# Fitting a minibinder to an ABC transporter ATP-binding protein

The surface this binder covers is built from helices and neighboring loops, with hydrophobic side chains lying among polar and charged ones. It belongs to the ATP-binding protein of an ABC transporter from Peptostreptococcus anaerobius.

Target sequence, possibly one domain of the protein: MDYILQTTNLEKVYGKQKAAENINLSIKKGDIYGLIGKNGAGKTTILRMLANLAEPSSGEILFYGKRRKEAMHLNTNIGALIEEPGIFPNLSAWDNLHLKAIAQGVTRKGHENELLHLVGLENVGKKKTKGFSLGMRQRLGIALAMVGNPDLVLLDEPINGLDPQGIVEIRELILKLNREKISHL

Starting minibinder, 63 residues: MITIRQLPNQDPEEITDEELFARIEELEKDGRSEMEKVSYDPENGKGEMDIKKGNKTLRVTDN

Predicted complex (target, then binder):
Amino acid sequence: MDYILQTTNLEKVYGKQKAAENINLSIKKGDIYGLIGKNGAGKTTILRMLANLAEPSSGEILFYGKRRKEAMHLNTNIGALIEEPGIFPNLSAWDNLHLKAIAQGVTRKGHENELLHLVGLENVGKKKTKGFSLGMRQRLGIALAMVGNPDLVLLDEPINGLDPQGIVEIRELILKLNREKISHL
Amino acid sequence: MITIRQLPNQDPEEITDEELFARIEELEKDGRSEMEKVSYDPENGKGEMDIKKGNKTLRVTDN
């Protein structure tokens, strides 16, 4: 039984406020795992710790049964769309993906176009992302999370703010990604 | 508007997307750069990142 991600008593404290506590997750490769709780129940804080964007105050995070530093050679690259996507509005979708690919040392030609196709943005051309609808920005955010073909993708409320049709489309995209055996949270 | 500046003291300079990627390509001629502080400010629609190579840091801001 291979877990891609496990947490043990994970906690984050800001001053006196426990933003997340007693977090125990077990995620297998290819699973879709939903975080459920009240608004403000620390979901974003949990995701930030898993994505190495915030240090835990206590507890452990294991990738393939090992701590992050011990698992670096096992390619524990995690893709994440947390809060808003980090998009340069005066760059095209392709340019945004290319910038992230450069940052991650991904040199394979065609990767950006594959991601655009995967998320249904293959026909936007050189259009600057400042003109994108919310749905288009969310699709690009998912594509950005997929740069480097991570084994685990973390999506924070990917349907938030979308109209009913946009919600259906993003859910179908997530299911498509899962059939390609990419774990989601 | 995309701007670039060499930290800590150089003034921002407006550049095109083509100029941005040309600057990155030049930085990486002799090895990989590091990119840090990628952010998006949803209230202002602003993107920002730092590109580090050796003792140089270039701050790229998109307003």

All structures here are modeled, and every verdict on binding is a prediction, not a measurement. Each candidate is made from and compared with the parent sequence, the best design up to that point.

## 1. Met35→Ile + Asp62→Leu

Binder Met35 rests against target Leu99, Ile102 and Ala103, while binder Asp62 contacts target Phe88, Pro89 and Asn90 and hydrogen-bonds to the last. What does Met35→Ile + Asp62→Leu do?

Predicted binding is far weaker, and no reliable pose emerges. Leucine cannot make aspartate's side-chain hydrogen bonds, and branched isoleucine may fit less easily than flexible methionine. Either mutation could be responsible.

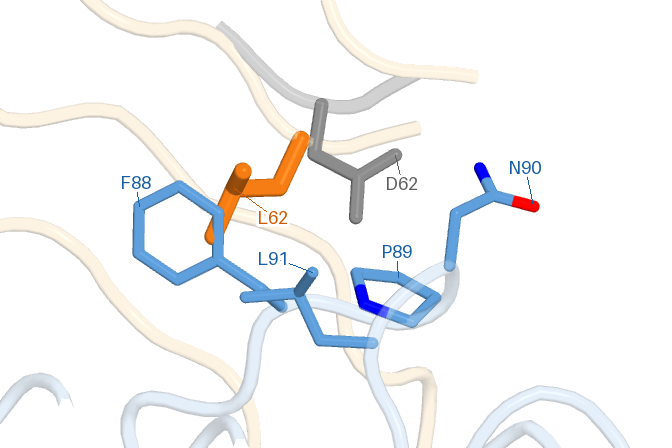
Asp62→Leu overlaid on the parent pose, with the old side chain gray, the new one orange, and target Phe88, Pro89, Asn90 and Leu91 blue. Here and below, any dashes link polar atoms that lie close in one sampled model; only those that persist from model to model count as bonds in the text.

## 2. Glu48→Tyr

Glu48, on the binder's third strand, only grazes target Phe88. How does Glu48→Tyr fare?

The calculation disfavors it. Aromatic rings can pack well together, but this candidate has no dependable placement, and the old residue's faint contact does not explain the loss.

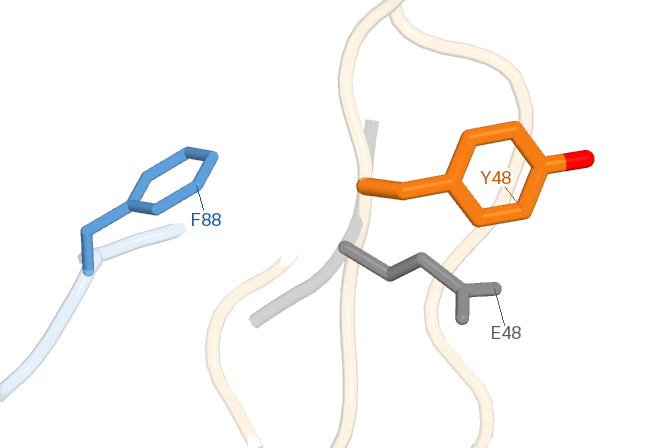
Binder Glu48→Tyr beside target Phe88.

## 3. Ile24→Glu

In the binder's helix, Ile24 lies against target Ile102. What follows from Ile24→Glu?

Predicted affinity is much lower, with no convincing bound arrangement. Glutamate probably removes a hydrophobic contact and puts a charge where shedding water is costly.

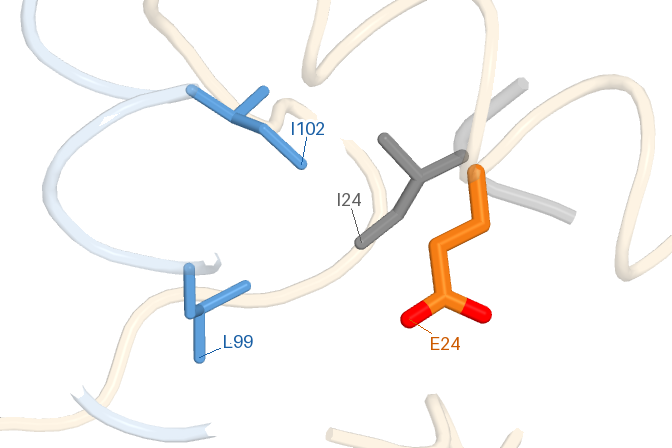
Binder Ile24→Glu overlaid on the parent pose, near target Leu99 and Ile102.

## 4. Asp62→Leu + Asn63→Thr

The binder's last two residues both hydrogen-bond to target Asn90, Asp62 through its side chain and Asn63 through its backbone. What is the effect of Asp62→Leu + Asn63→Thr?

This pair is strongly disfavored by the calculation, and its pose is uncertain. Threonine retains the backbone groups, and candidate 1 also carries Leu62, so suspicion falls on the leucine, although neither candidate isolates it.

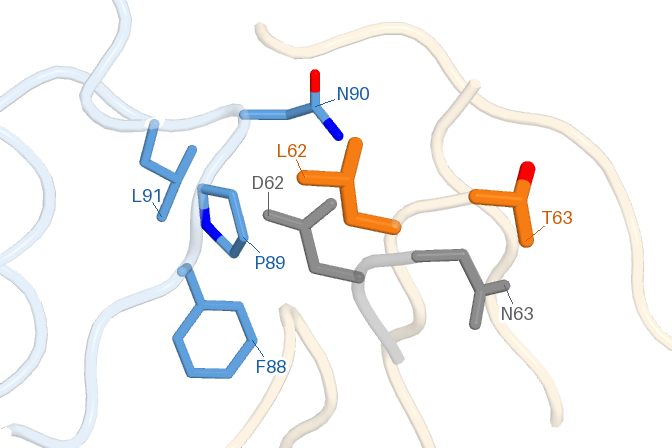
Binder Asp62→Leu + Asn63→Thr overlaid on the parent pose, with target Phe88, Pro89, Asn90 and Leu91.

## 5. Leu20→Arg

Leu20 in the binder's helix makes only marginal contact with target Leu91. Does Leu20→Arg matter?

Yes: predicted binding becomes much weaker, and the binder cannot be placed reliably. So light a contact hardly accounts for this. Leucine may instead support the binder's own core, where a long, charged side chain would fit poorly.

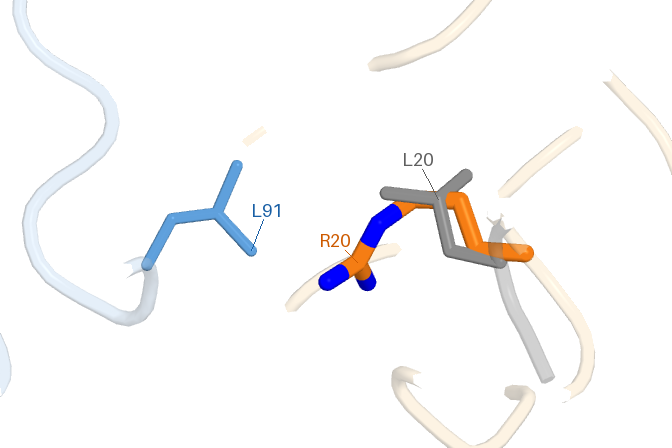
Binder Leu20→Arg near target Leu91.

## 6. Asp62→Ser

Binder Asp62, on the fourth strand, sits against target Phe88 and Pro89 and hydrogen-bonds to both the backbone and side chain of target Asn90. What happens with Asp62→Ser?

The candidate has lower predicted affinity and no well-defined pose. This single mutation shows that position 62 matters in itself. Serine is polar, but probably too short to reproduce the carboxylate's hydrogen bonds.

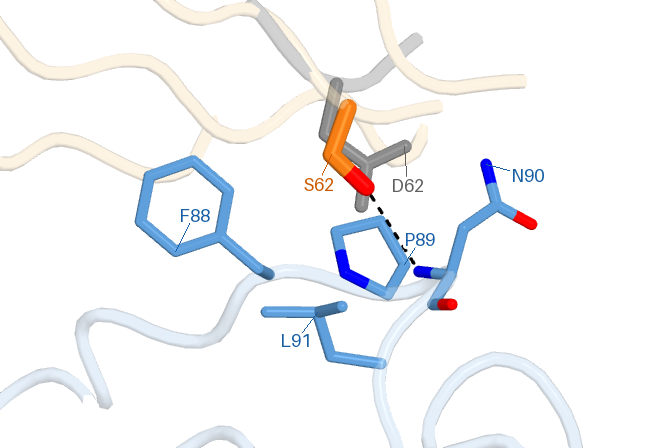
Binder Asp62→Ser with target Phe88, Pro89, Asn90 and Leu91.

## 7. Pro42→Asp

Pro42, in a binder loop, brushes target Glu84. How does Pro42→Asp compare?

Predicted binding is essentially unchanged, so the starting design remains the parent sequence. The aspartate forms a salt bridge with target Arg137, but nearby Glu84 shares its charge and the loop loses proline's rigidity, either of which might cancel the benefit.

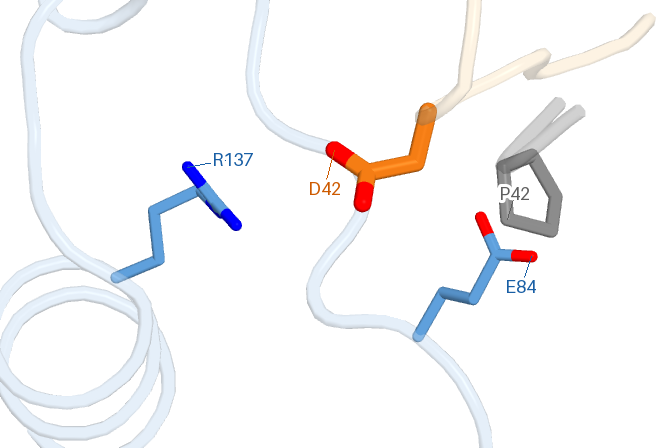
Binder Pro42→Asp with target Glu84 and Arg137.

## 8. Glu28→Trp + Ser33→Ala

The binder's helical Glu28 scarcely reaches target Ile102, and its loop residue Ser33 has no consistent target contact. What comes of Glu28→Trp + Ser33→Ala?

Predicted binding is stronger, and this becomes the parent sequence. The pose shifts, and the Ala33 backbone hydrogen-bonds to target Gln104 and the backbone of target Ala103, while Trp28 only skims Ile102.

Elsewhere, binder Leu20 and Ile24 gain packing against target Leu99 and Ala103, respectively, and binder Arg32 hydrogen-bonds to target Asn77. Binder Ile2 leaves target Asn90 and Leu91, and binder Met35 leaves target Ile102. The gain may come from this reseating, which cannot be assigned to either mutation alone.

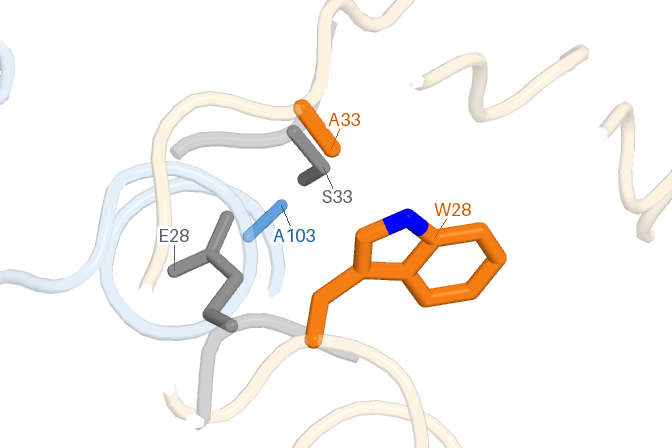
Binder Glu28→Trp + Ser33→Ala near target Ala103, with the old binder overlaid on the new pose.

## 9. Met35→Lys

Met35, on the binder's second strand, now nestles against target Leu99, Lys100 and Ala103. What does Met35→Lys bring?

The mutation is disfavored by the calculation, leaving the bound geometry unresolved. Lysine is also long and flexible, but its positive charge is probably unwelcome beside nonpolar residues and the target's own Lys100.

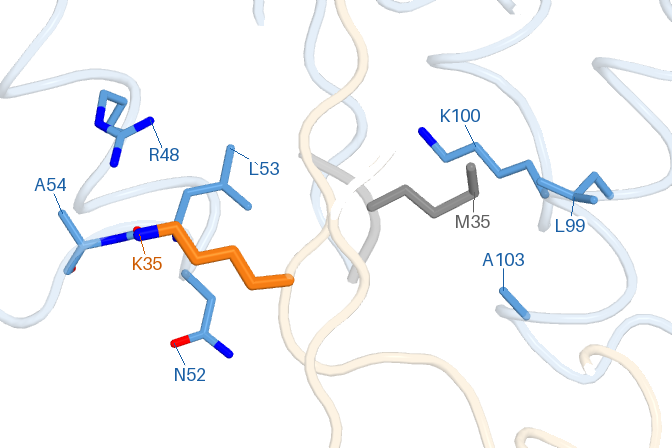
Binder Met35→Lys overlaid on the parent pose, among target residues including Leu99, Lys100 and Ala103.

## 10. Gly47→Ile

Gly47, on the binder's third strand, lies just within reach of target Ile87, Phe88 and Pro89. How does the interface respond to Gly47→Ile?

Predicted affinity is lower, and no trustworthy pose results. Although these neighbors are hydrophobic, there may be too little room for a branched side chain.

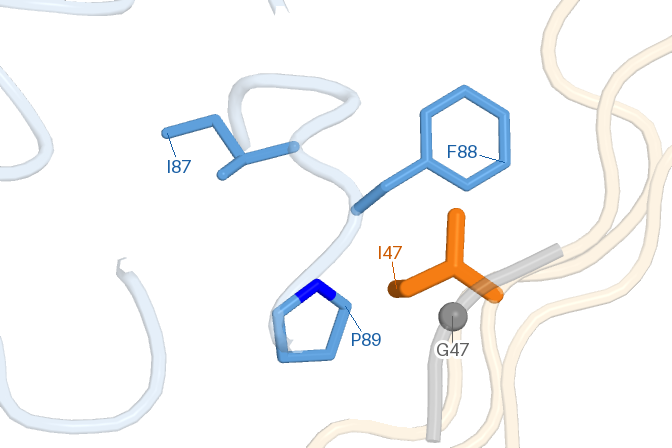
Binder Gly47→Ile with target Ile87, Phe88 and Pro89.

## 11. Ala33→Glu + Lys46→Arg

Binder Ala33 hydrogen-bonds through its backbone to target Ala103 and Gln104, while Lys46 on the binder's third strand lightly touches target Pro89. Where does Ala33→Glu + Lys46→Arg lead?

It leads to weaker predicted binding. The pose shifts, Glu33 has no lasting target contact, and Arg46 merely grazes target Ile87. The contacts that binder Leu20, Ile24 and Arg32 gain in candidate 8 disappear, while binder Ile2 returns to target Asn90 and Leu91 and binder Trp28 meets target Ile102. This partial reversal suggests that position 33 influences the seating, though Arg46 may contribute.

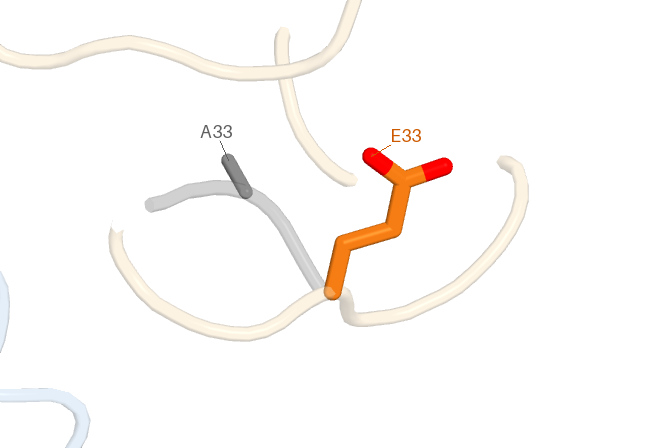
Binder Ala33→Glu, with the old binder overlaid on the new pose.

## 12. Asp17→Lys

Asp17 in the binder's helix contacts target Leu91 and lies close to target Asp95. What is the result of Asp17→Lys?

The calculation favors it, and Lys17 joins the parent sequence. It keeps the Leu91 contact, lies against Asp95 and forms a salt bridge with it. The likely reason for the gain is that attraction replaces repulsion between like charges.

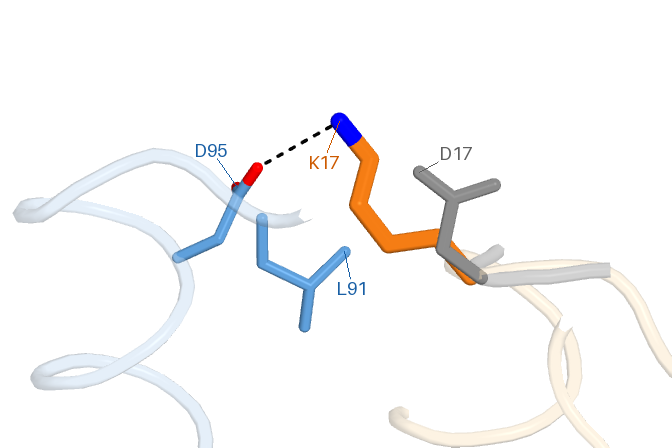
Binder Asp17→Lys with target Leu91 and Asp95.

## 13. Phe21→Leu + Glu36→Tyr

The binder's helical Phe21 spans target Asp95, His98, Leu99 and Ile102, and Glu36 on its second strand forms a salt bridge with target Arg48. How does Phe21→Leu + Glu36→Tyr perform?

Predicted affinity is far lower, without a credible pose. Leucine probably covers less of the target helix than the aromatic ring, and tyrosine lacks the charge for a salt bridge. Their shares of the loss cannot be separated.

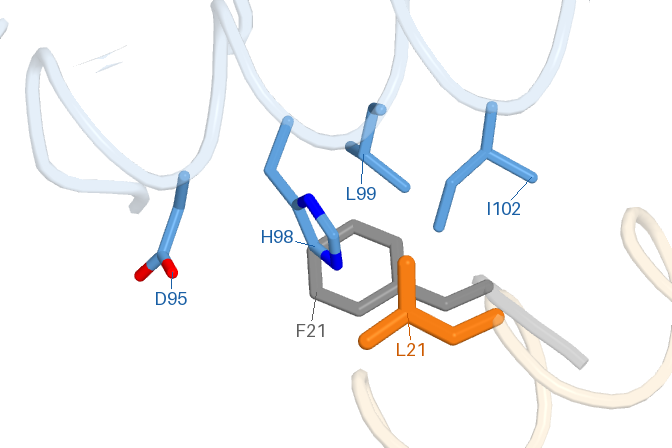
Binder Phe21→Leu with target Asp95, His98, Leu99 and Ile102.

## 14. Trp28→Ala

In the current parent sequence, Trp28 on the binder's helix makes no persistent target contact. What does Trp28→Ala change?

Predicted affinity is higher, and the mutation is kept. Ala28 fits against target Ala103, perhaps because a small, helix-favoring residue allows a closer approach. Tryptophan is therefore unnecessary here, which hints that Ala33 underlies the gain in candidate 8.

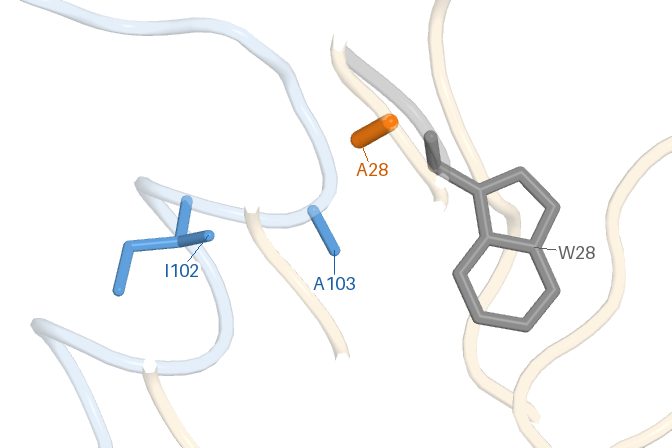
Binder Trp28→Ala with target Ile102 and Ala103.

## 15. Ala33→Phe + Glu34→Ser

Binder Ala33 makes backbone hydrogen bonds to target Ala103 and Gln104, and Glu34 on the binder's second strand just reaches Gln104. What happens with Ala33→Phe + Glu34→Ser?

The pair is disfavored by the calculation. Phe33 retains the bond to Ala103 but loses the one to Gln104, and Ser34 has no stable target contact. The bulky ring may disturb the loop, although the serine could also matter.

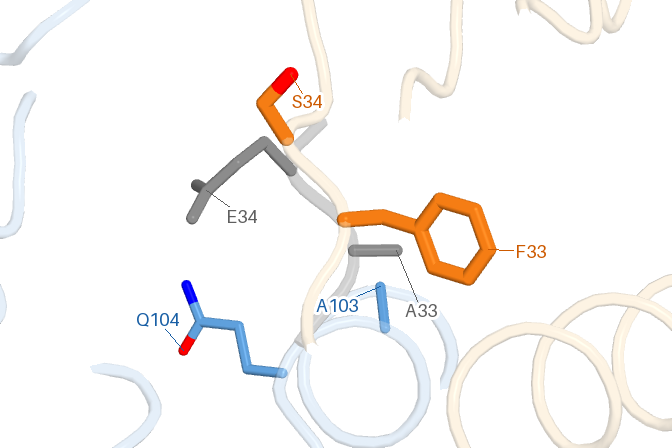
Binder Ala33→Phe + Glu34→Ser with target Ala103 and Gln104.

## The resulting design

Candidate 14 is the best overall, with far stronger predicted binding than the start and a confidently modeled interface. It differs from the start by Asp17→Lys + Glu28→Ala + Ser33→Ala.

Final sequence: MITIRQLPNQDPEEITKEELFARIEELAKDGRAEMEKVSYDPENGKGEMDIKKGNKTLRVTDN

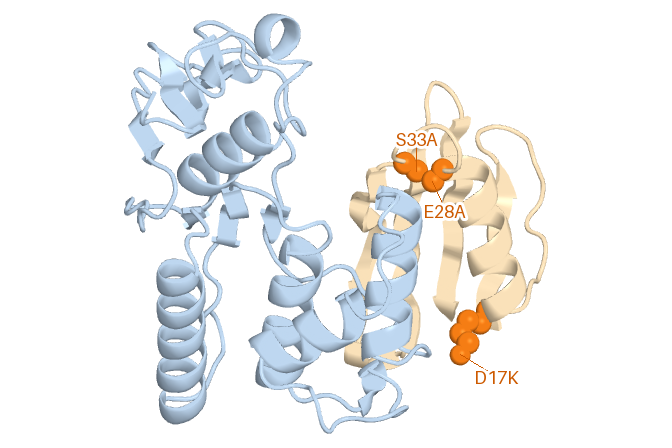
The final complex, with the target pale blue, the binder pale orange, and side chains that differ from the start as orange spheres.

## What this target wants from a binder

The predictions favor hydrophobic cover for the target's helical patch around Leu99, Ile102 and Ala103, supplied by binder Leu20, Phe21, Ile24 and Met35. Around it, they favor a positive side chain at binder position 17 facing target Asp95, and small alanines at positions 28 and 33, where the loop backbone bonds to target Ala103 and Gln104.

Along the target's loop, aspartate is preferred at binder position 62, hydrogen-bonding to target Asn90, while binder Met49 and Val60 rest on target Phe88. Binder Gly47 and Glu48 fare better than the larger replacements tried.

The calculations argue against charges at binder positions 20, 24 and 35, and against adding bulk merely because a hydrophobic neighbor is near. On the less direct evidence of paired mutations, they also discourage shrinking Phe21, giving up the Glu36 salt bridge or enlarging Ala33 in the binder.